The target is a bacterial 2-amino-4-hydroxy-6-hydroxymethyldihydropteridine diphosphokinase.

Target sequence: MNEAYVLLGSNIEPEKNILLALSYLEQNFLVYDVSHTWQTKPVGSDAADFLNTAVMIETELDAYTLKERCLCHIEEQLGRVRQKDKNAPRTIDLDIIVFNGEVLDYNLYRYAHLILPFAELLPEYVDPETEKTLIELAEEHIKLNTAKKLKHLAPPV

Starting minibinder sequence: RRRTPEESREAFADYIIDMFEELEESSGRSLADLFEESPELYEVFAFFAERSPDAAEFFRRRFRR

Computed backbone of the complex, before any changes:
Amino acid sequence: MNEAYVLLGSNIEPEKNILLALSYLEQNFLVYDVSHTWQTKPVGSDAADFLNTAVMIETELDAYTLKERCLCHIEEQLGRVRQKDKNAPRTIDLDIIVFNGEVLDYNLYRYAHLILPFAELLPEYVDPETEKTLIELAEEHIKLNTAKKLKHLAPPV
Amino acid sequence: RRRTPEESREAFADYIIDMFEELEESSGRSLADLFEESPELYEVFAFFAERSPDAAEFFRRRFRR
């Protein structure tokens, strides 16, 4: 079994679309862990604020097959439209950030929309450039008051 | 202690059910209205409500028979 850490993001009906995406993930995979949903400002755009949630799923699929056959399919079911501007409004994005402990996207340590949700799942991960952990980076972003944690009513226990 | 797969499914089902309450609050619309507009939301709700040990309390609290 493989462990995939997936970032969900949406700025079109984002509460609805993240809920649907999380639900479709659980119907196809075992979701072992889920972060709070965070509201952050989009990078490089005047588009509406994004909501982001991170999950850890188990799968027999490799990262490429998981992305191409499952995650892209969920994005299509939710009506994602291809855009030239990668910061344009999106129904839903599902991106694999960490796979079997390997960081696939080093923006994990750069942007609040990755740092904040993944600090809840992988707080001990260390940015090789700054030597700060994800939880330390998340604390810095919270102090800057650039993001809000949305409540979810039943934390996993 | 790590959750078993069954414990993880139950915990996630509870999380999803609670997110329906958040959706109701953020939209300002009742679940009944949301389900009429989006039958896929109803399908998702029903799927997880059957799998959540605490869903019976959610149903009683929300729909009151």

All structures and changes in binding described here were predicted by computation, and none was measured.

## Mutant 1: Arg3Glu + Arg9Tyr

Arg3, in the binder's opening loop, lay against target Pro156 and Val157 and hydrogen-bonded to the Val157 backbone. Arg9, in helix 1, only grazed target Glu26 and Leu30.

Predicted affinity decreased sharply, and no reliable pose emerged. Reversing a charge beside the target's C-terminus may have been unfavorable, but the two edits could not be judged separately.

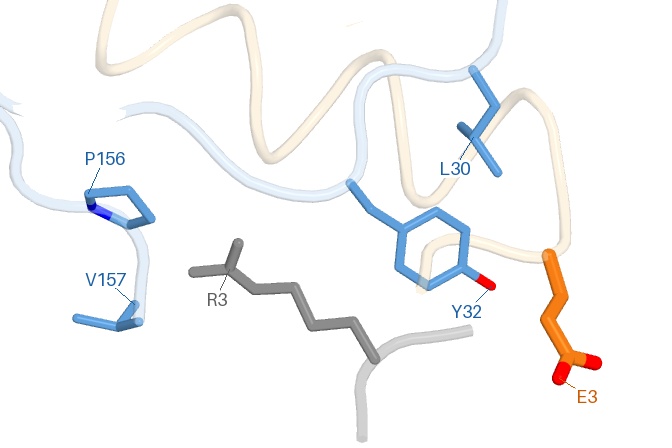
Arg3Glu near target Pro156 and Val157, with the mutant overlaid on the earlier pose, the old side chain gray, the new one orange and target residues blue. The close-ups each come from a single predicted structure, whose polar contacts are dashed; some don't hold up in repeat predictions, and the text doesn't count them.

## Mutant 2: Arg9Gln + Ile16Val

Binder Arg9 sat at the margin of the interface, whereas Ile16, also in helix 1, rested on Leu19 and Leu22 of a target helix.

This mutant was inferior by the score. Gln9 made no lasting contact, and Val16 reached only target Leu19. Binder Met19 also lost target Leu22, so thinner coverage of this hydrophobic patch was a plausible cause.

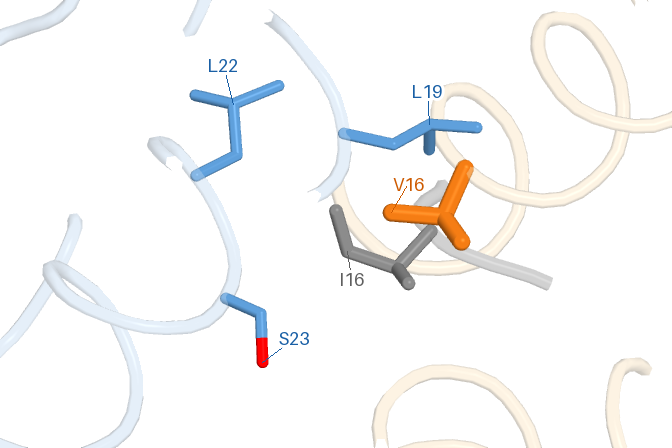
Ile16Val beside target Leu19, Leu22 and Ser23.

## Mutant 3: Leu41Phe + Phe48Met

Both edits fell in the binder's helix 3. Leu41 had touched target Lys16 and Leu20, and Phe48 had covered target Ser23 and Glu26.

Predicted affinity decreased. Phe41 kept Lys16 but exchanged Leu20 for Leu19, while Met48 found no stable partner. A flexible chain may have been a poor substitute for the broad ring at 48, though the added bulk at 41 could also have mattered.

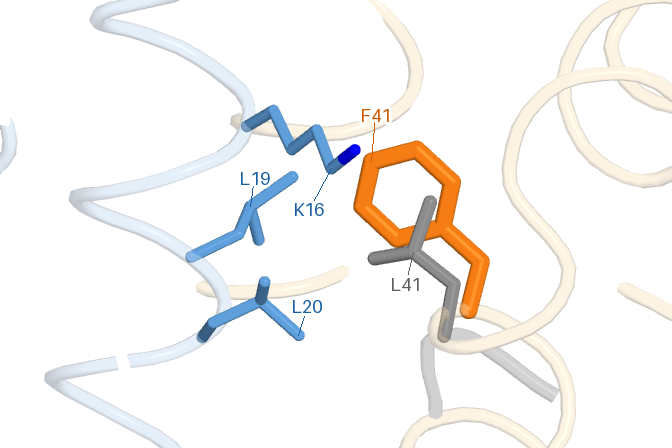
Leu41Phe with target Lys16, Leu19 and Leu20.

## Mutant 4: Arg3Pro + Glu40Met

Binder Arg3 held the target's C-terminal residues, and Glu40, in helix 3, leaned on target Leu20.

The pair was far inferior by the score, and the complex could not be modelled with confidence. Proline lacks arginine's reach and hydrogen-bond donors, and methionine removed a negative charge near target Lys16. Either loss might have been responsible.

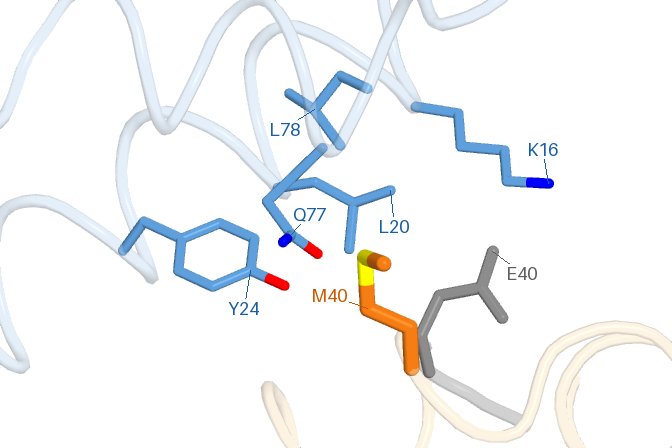
Glu40Met near target Lys16, Leu20 and Tyr24.

## Mutant 5: Arg3Tyr

This edit alone replaced the binder arginine that contacted target Pro156 and Val157.

A decrease in predicted affinity followed. Tyr3 merely brushed target Tyr32, and the hydrogen bond to Val157 was gone. With no second edit involved, the comparison showed a preference for arginine over tyrosine, probably because a long, flexible, positive side chain better suited the nearby backbone oxygens.

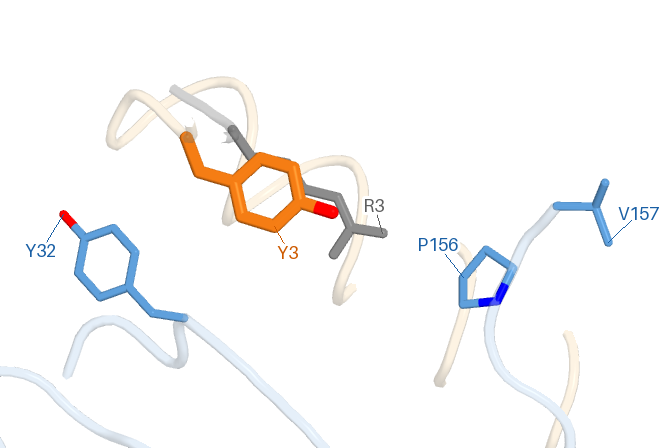
Arg3Tyr among target Tyr32, Pro156 and Val157.

## Mutant 6: Ser8Pro + Ser26Arg

These serines lay toward opposite ends of the binder's helix 1. Ser8 skimmed target Leu30, Val31 and Tyr32, and Ser26 sat against target Glu15.

By the score, the mutant was inferior. Pro8 settled against Tyr32, but Arg26 formed no persistent contact, despite a charge complementary to Glu15. Arginine may have been too long for so close a partner, and proline may have strained the helix.

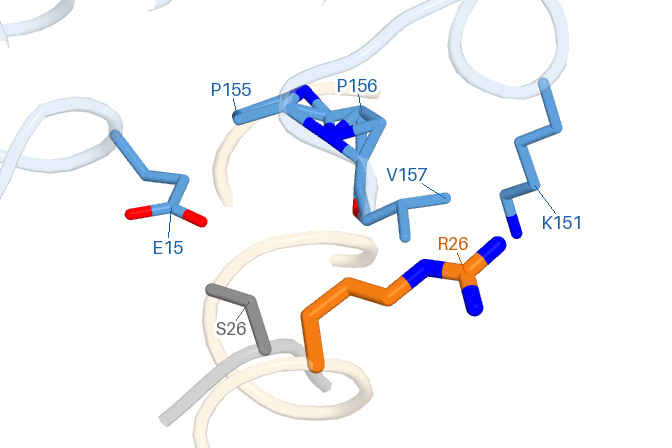
Ser26Arg with target Glu15 and Lys151.

## Mutant 7: Met19Leu

Binder Met19, in helix 1, lay on the hydrophobic patch formed by target Leu19 and Leu22.

Predicted affinity increased, and this mutant became the baseline. The new leucine touched only target Leu19, and binder Ile16 lost its contact with that residue, so extra packing did not explain the gain. Leucine has fewer rotatable bonds than methionine and may have cost less to hold in place.

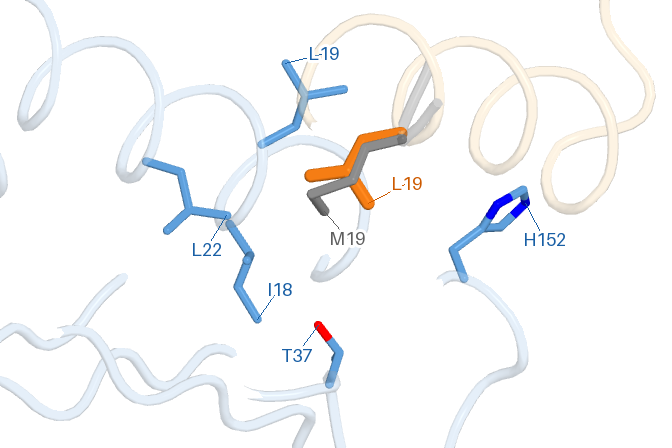
Met19Leu facing target Ile18, Leu19 and Leu22.

## Mutant 8: Ser8Ile + Phe20Tyr

In the baseline, binder Ser8 contacted target Leu30 and Tyr32, while Phe20, farther along helix 1, touched target Leu19.

The result was inferior by the score. Both new side chains kept the same partners, and binder Arg3 even gained a hydrogen bond to the target's Tyr32 backbone. The contacts left the decline unexplained, although a hydroxyl at 20 might have been awkward in nonpolar surroundings.

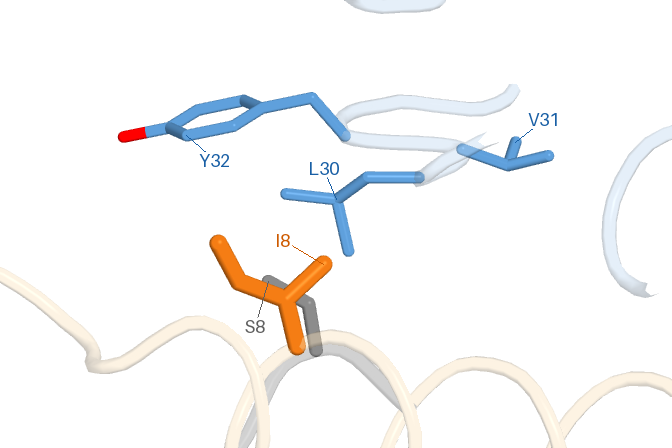
Ser8Ile next to target Leu30, Val31 and Tyr32.

## Mutant 9: Arg3Tyr + Val44Ser

Binder Arg3 now hydrogen-bonded to the backbone of target Pro156 and touched Val157. Val44, in helix 3, nestled against target Leu20, Ser23 and Tyr24.

There was a large decrease in predicted affinity. Tyr3 preserved the arginine's contacts and added Tyr32, whereas Ser44 gave up the valine's packing for a hydrogen bond to Ser23. Arg3Tyr alone had cost less in an earlier baseline, suggesting that losing nonpolar bulk at 44 added to the penalty.

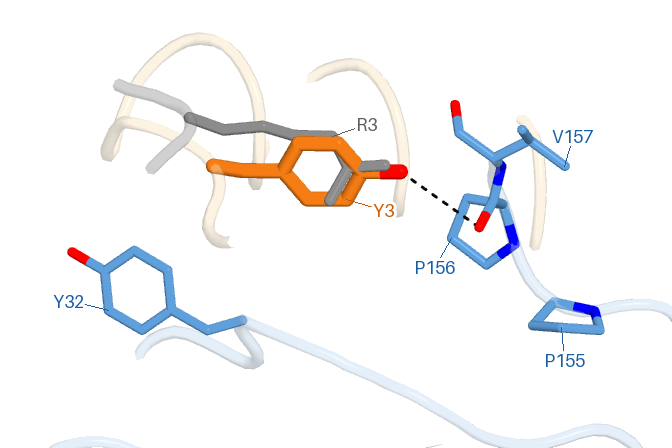
Arg3Tyr with target Tyr32, Pro156 and Val157.

## Mutant 10: Leu19Met + Glu40Leu

The first edit restored methionine where binder Leu19 met target Leu19. The second replaced binder Glu40, which rested on target Leu20.

This combination proved far inferior by the score. Met19 spread over target Ile18, Leu19 and Leu22, and Leu40 kept Leu20, but binder Ser38 lost a hydrogen bond to target Lys16. Methionine was already the less favored choice at 19, and removing the acid near Lys16 probably deepened the loss.

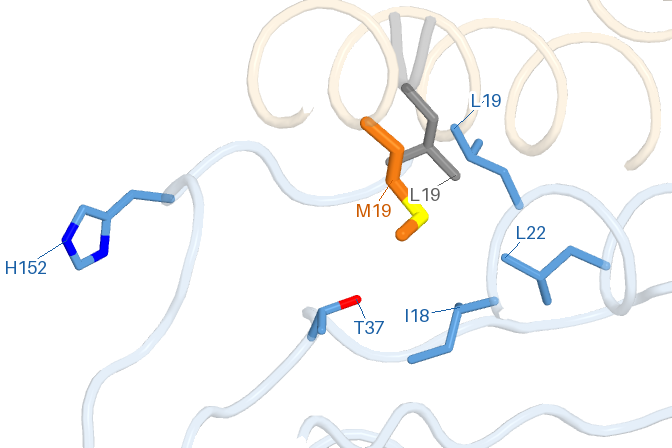
Leu19Met against target Ile18, Leu19 and Leu22.

## Mutant 11: Phe12Tyr + Phe20Met

Binder Phe12, in helix 1, occupied a site between the target's helix and strand, lined by Leu22, Glu26, Val31 and Val34. Binder Phe20 touched target Leu19.

Predicted affinity decreased steeply, with no dependable pose to inspect. The largely nonpolar site may not have accommodated a tyrosine hydroxyl, though losing the ring at 20 could also have unsettled the binder.

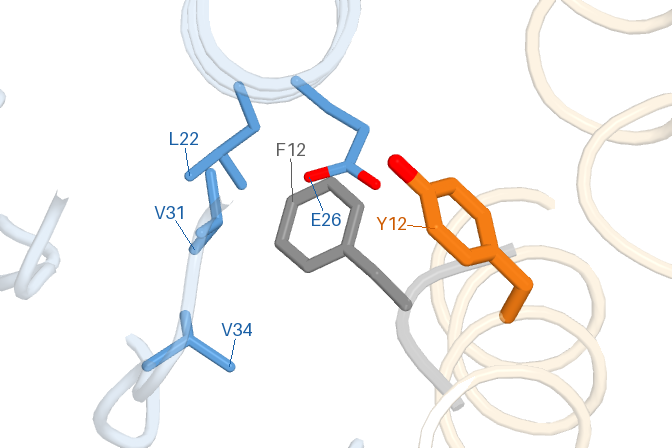
Phe12Tyr among target Leu22, Glu26, Val31 and Val34, with the mutant superimposed on the earlier pose.

## Mutant 12: Tyr15Arg + Asp18Glu

In the binder's helix 1, Tyr15 contacted target Leu22, Val34, Ala154 and Pro155. Asp18 had no consistent partner.

The mutant was superior by the score, and both edits were carried forward. The pose shifted: Arg15 lay along target Val34, Ser35 and His36, hydrogen-bonding to His36, and Glu18 reached target Lys151 and His152. Binder Arg3 gained a salt bridge with target Asp33, and Ser8 bonded to the target's Tyr32 backbone. Longer charged side chains apparently suited these polar loops, but the benefit could not be divided between the edits and the shift.

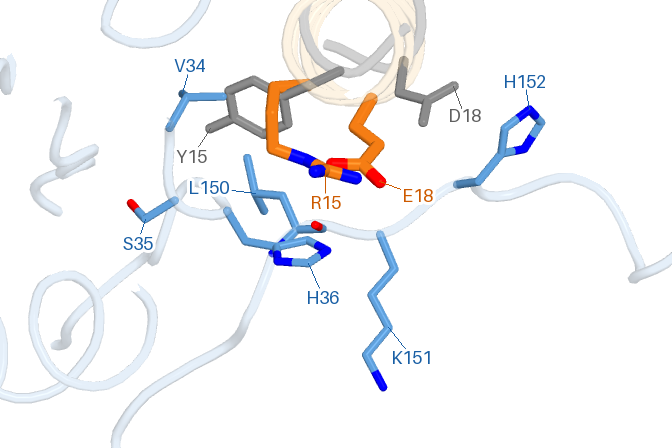
Tyr15Arg + Asp18Glu near target Val34, Ser35, His36, Lys151 and His152, with the old binder placed on the new pose.

## Mutant 13: Glu21Gln + Glu40Val

Binder Glu21, in helix 1, touched target Leu153 and hydrogen-bonded to its backbone. Binder Glu40 now formed a salt bridge with target Lys16 besides resting on Leu20.

Removing both acids decreased predicted affinity greatly. Gln21 lost its hold on the target, and Val40 retained only Leu20. The missing salt bridge was a likely contributor, consistent with the earlier nonpolar replacements at 40, although each had come with another edit.

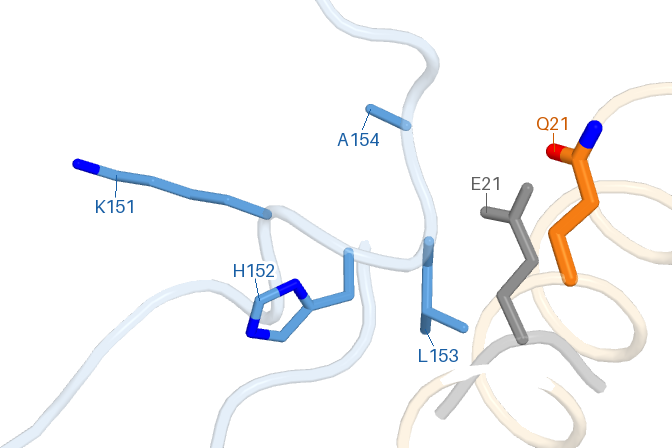
Glu21Gln beside target Lys151, His152 and Leu153.

## Mutant 14: Phe12Ile + Leu23Asn

Binder Phe12 still filled the site bounded by target Leu22, Glu26, Val31 and Val34. Leu23, later in helix 1, lay against target Glu15.

By the score this mutant was far inferior, and its placement on the target was uncertain. Isoleucine branches close to the backbone and may have fitted the site poorly. Asparagine, polar and less favorable in helices, offered an equally plausible explanation.

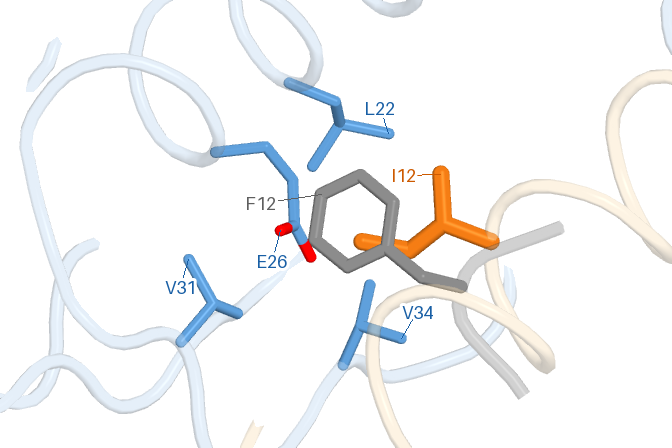
Phe12Ile with target Leu22, Glu26, Val31 and Val34.

## Mutant 15: Phe12Leu + Phe47Met

Two binder rings were replaced: Phe12, between the target's helix and strand, and Phe47, in helix 3 against target Glu26 and Gln27.

Predicted affinity increased, making this the new baseline. Leu12 kept all of the ring's partners, Met47 added target Ser23, and binder Arg51 gained a salt bridge with target Glu26. These gains seemingly outweighed the hydrogen bonds lost by binder Arg15 and Glu21. Position 12 evidently did not require a ring, though neither edit could be credited alone.

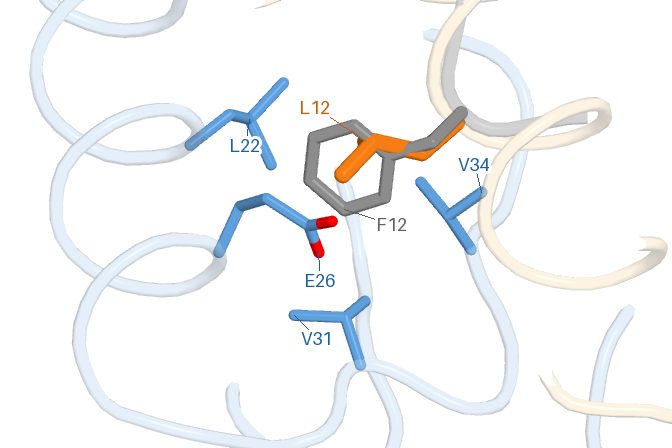
Phe12Leu amid target Leu22, Glu26, Val31 and Val34.

## Mutant 16: Ala11Leu + Asp54Thr

Binder Ala11, in helix 1, scarcely reached target Val34. Asp54, in helix 4, had no regular contact with the target.

The pair was superior by the score and entered the baseline. Leu11 lay against Asp33 and Val34 of the target strand, while Thr54 remained out of contact. Leucine probably filled space that alanine had left open, but an indirect effect of the edit at 54 could not be excluded.

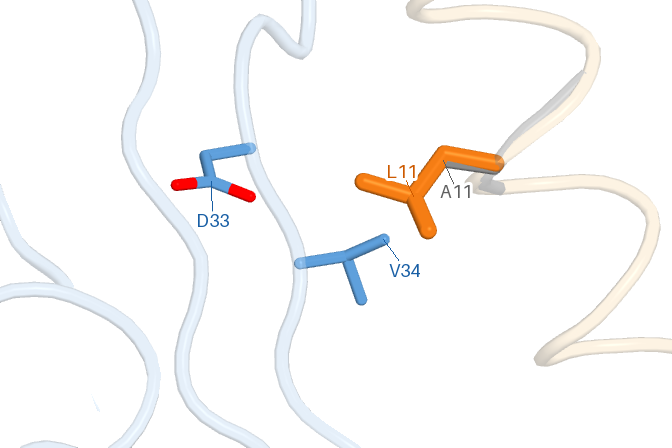
Ala11Leu against target Asp33 and Val34.

## Mutant 17: Arg15Asp + Glu22Met

Binder Arg15 ran along target Val34, Ser35 and His36. Glu22, also in helix 1, touched target Leu150 and Glu15, close to the latter's like charge.

Predicted affinity decreased substantially, and the baseline stood. Met22 removed the charge conflict and added target Leu51, while Asp15 hydrogen-bonded to target Thr37. However, the arginine's packing disappeared, as did binder Arg3's contacts with target Tyr32. A looser grip along the strand may have outweighed the new contacts.

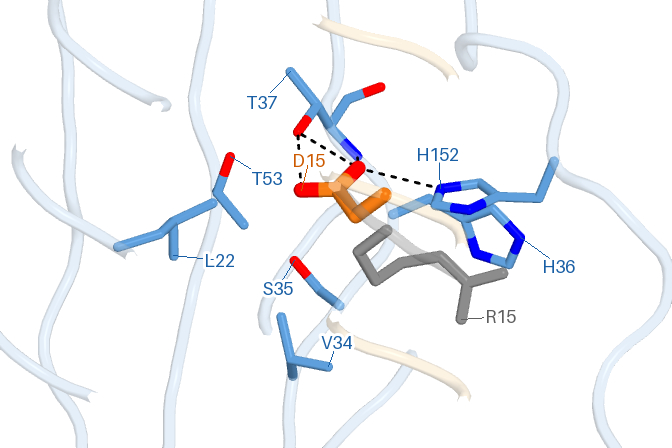
Arg15Asp near target Val34, Ser35, His36 and Thr37.

## What the target wants from a binder

Mutant 16 was the best design, far superior to the start by the score and with a confidently predicted interface. It carried Ala11Leu + Phe12Leu + Tyr15Arg + Asp18Glu + Met19Leu + Phe47Met + Asp54Thr.

Final sequence: RRRTPEESRELLADRIIELFEELEESSGRSLADLFEESPELYEVFAMFAERSPTAAEFFRRRFRR

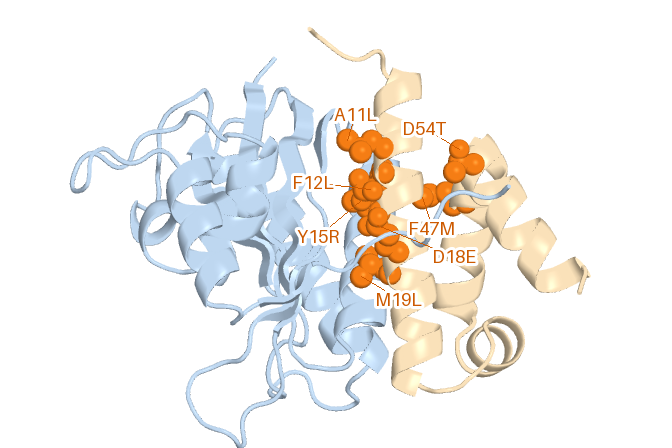
The whole final complex, with the target pale blue, the binder pale orange and side chains that differ from the start as orange spheres.

The predictions favored a nonpolar center over the target's helix and neighboring strand. In the binder's helix 1, this meant leucines at 11, 12 and 19, with Ile16 and Phe20, covering target Leu19, Leu22, Val31 and Val34. In helix 3, Leu41, Val44, Met47 and Phe48 followed the target helix from Lys16 to Gln27.

Around that center, the favored designs carried long charged side chains. Binder Arg3 engaged target Tyr32 and Asp33, Arg15 lay along target Val34 to His36, and Glu18 met target Lys151 and His152. Binder Glu40 and Arg51 paired with target Lys16 and Glu26, respectively.

The predictions argued against replacing Arg3, making position 40 nonpolar, shrinking 16 or 44, or placing tyrosine or isoleucine at 12, methionine at 19 or 48, or aspartate at 15. Only the preferences for arginine over tyrosine at 3 and leucine over methionine at 19 came from single edits, so the others remained more tentative.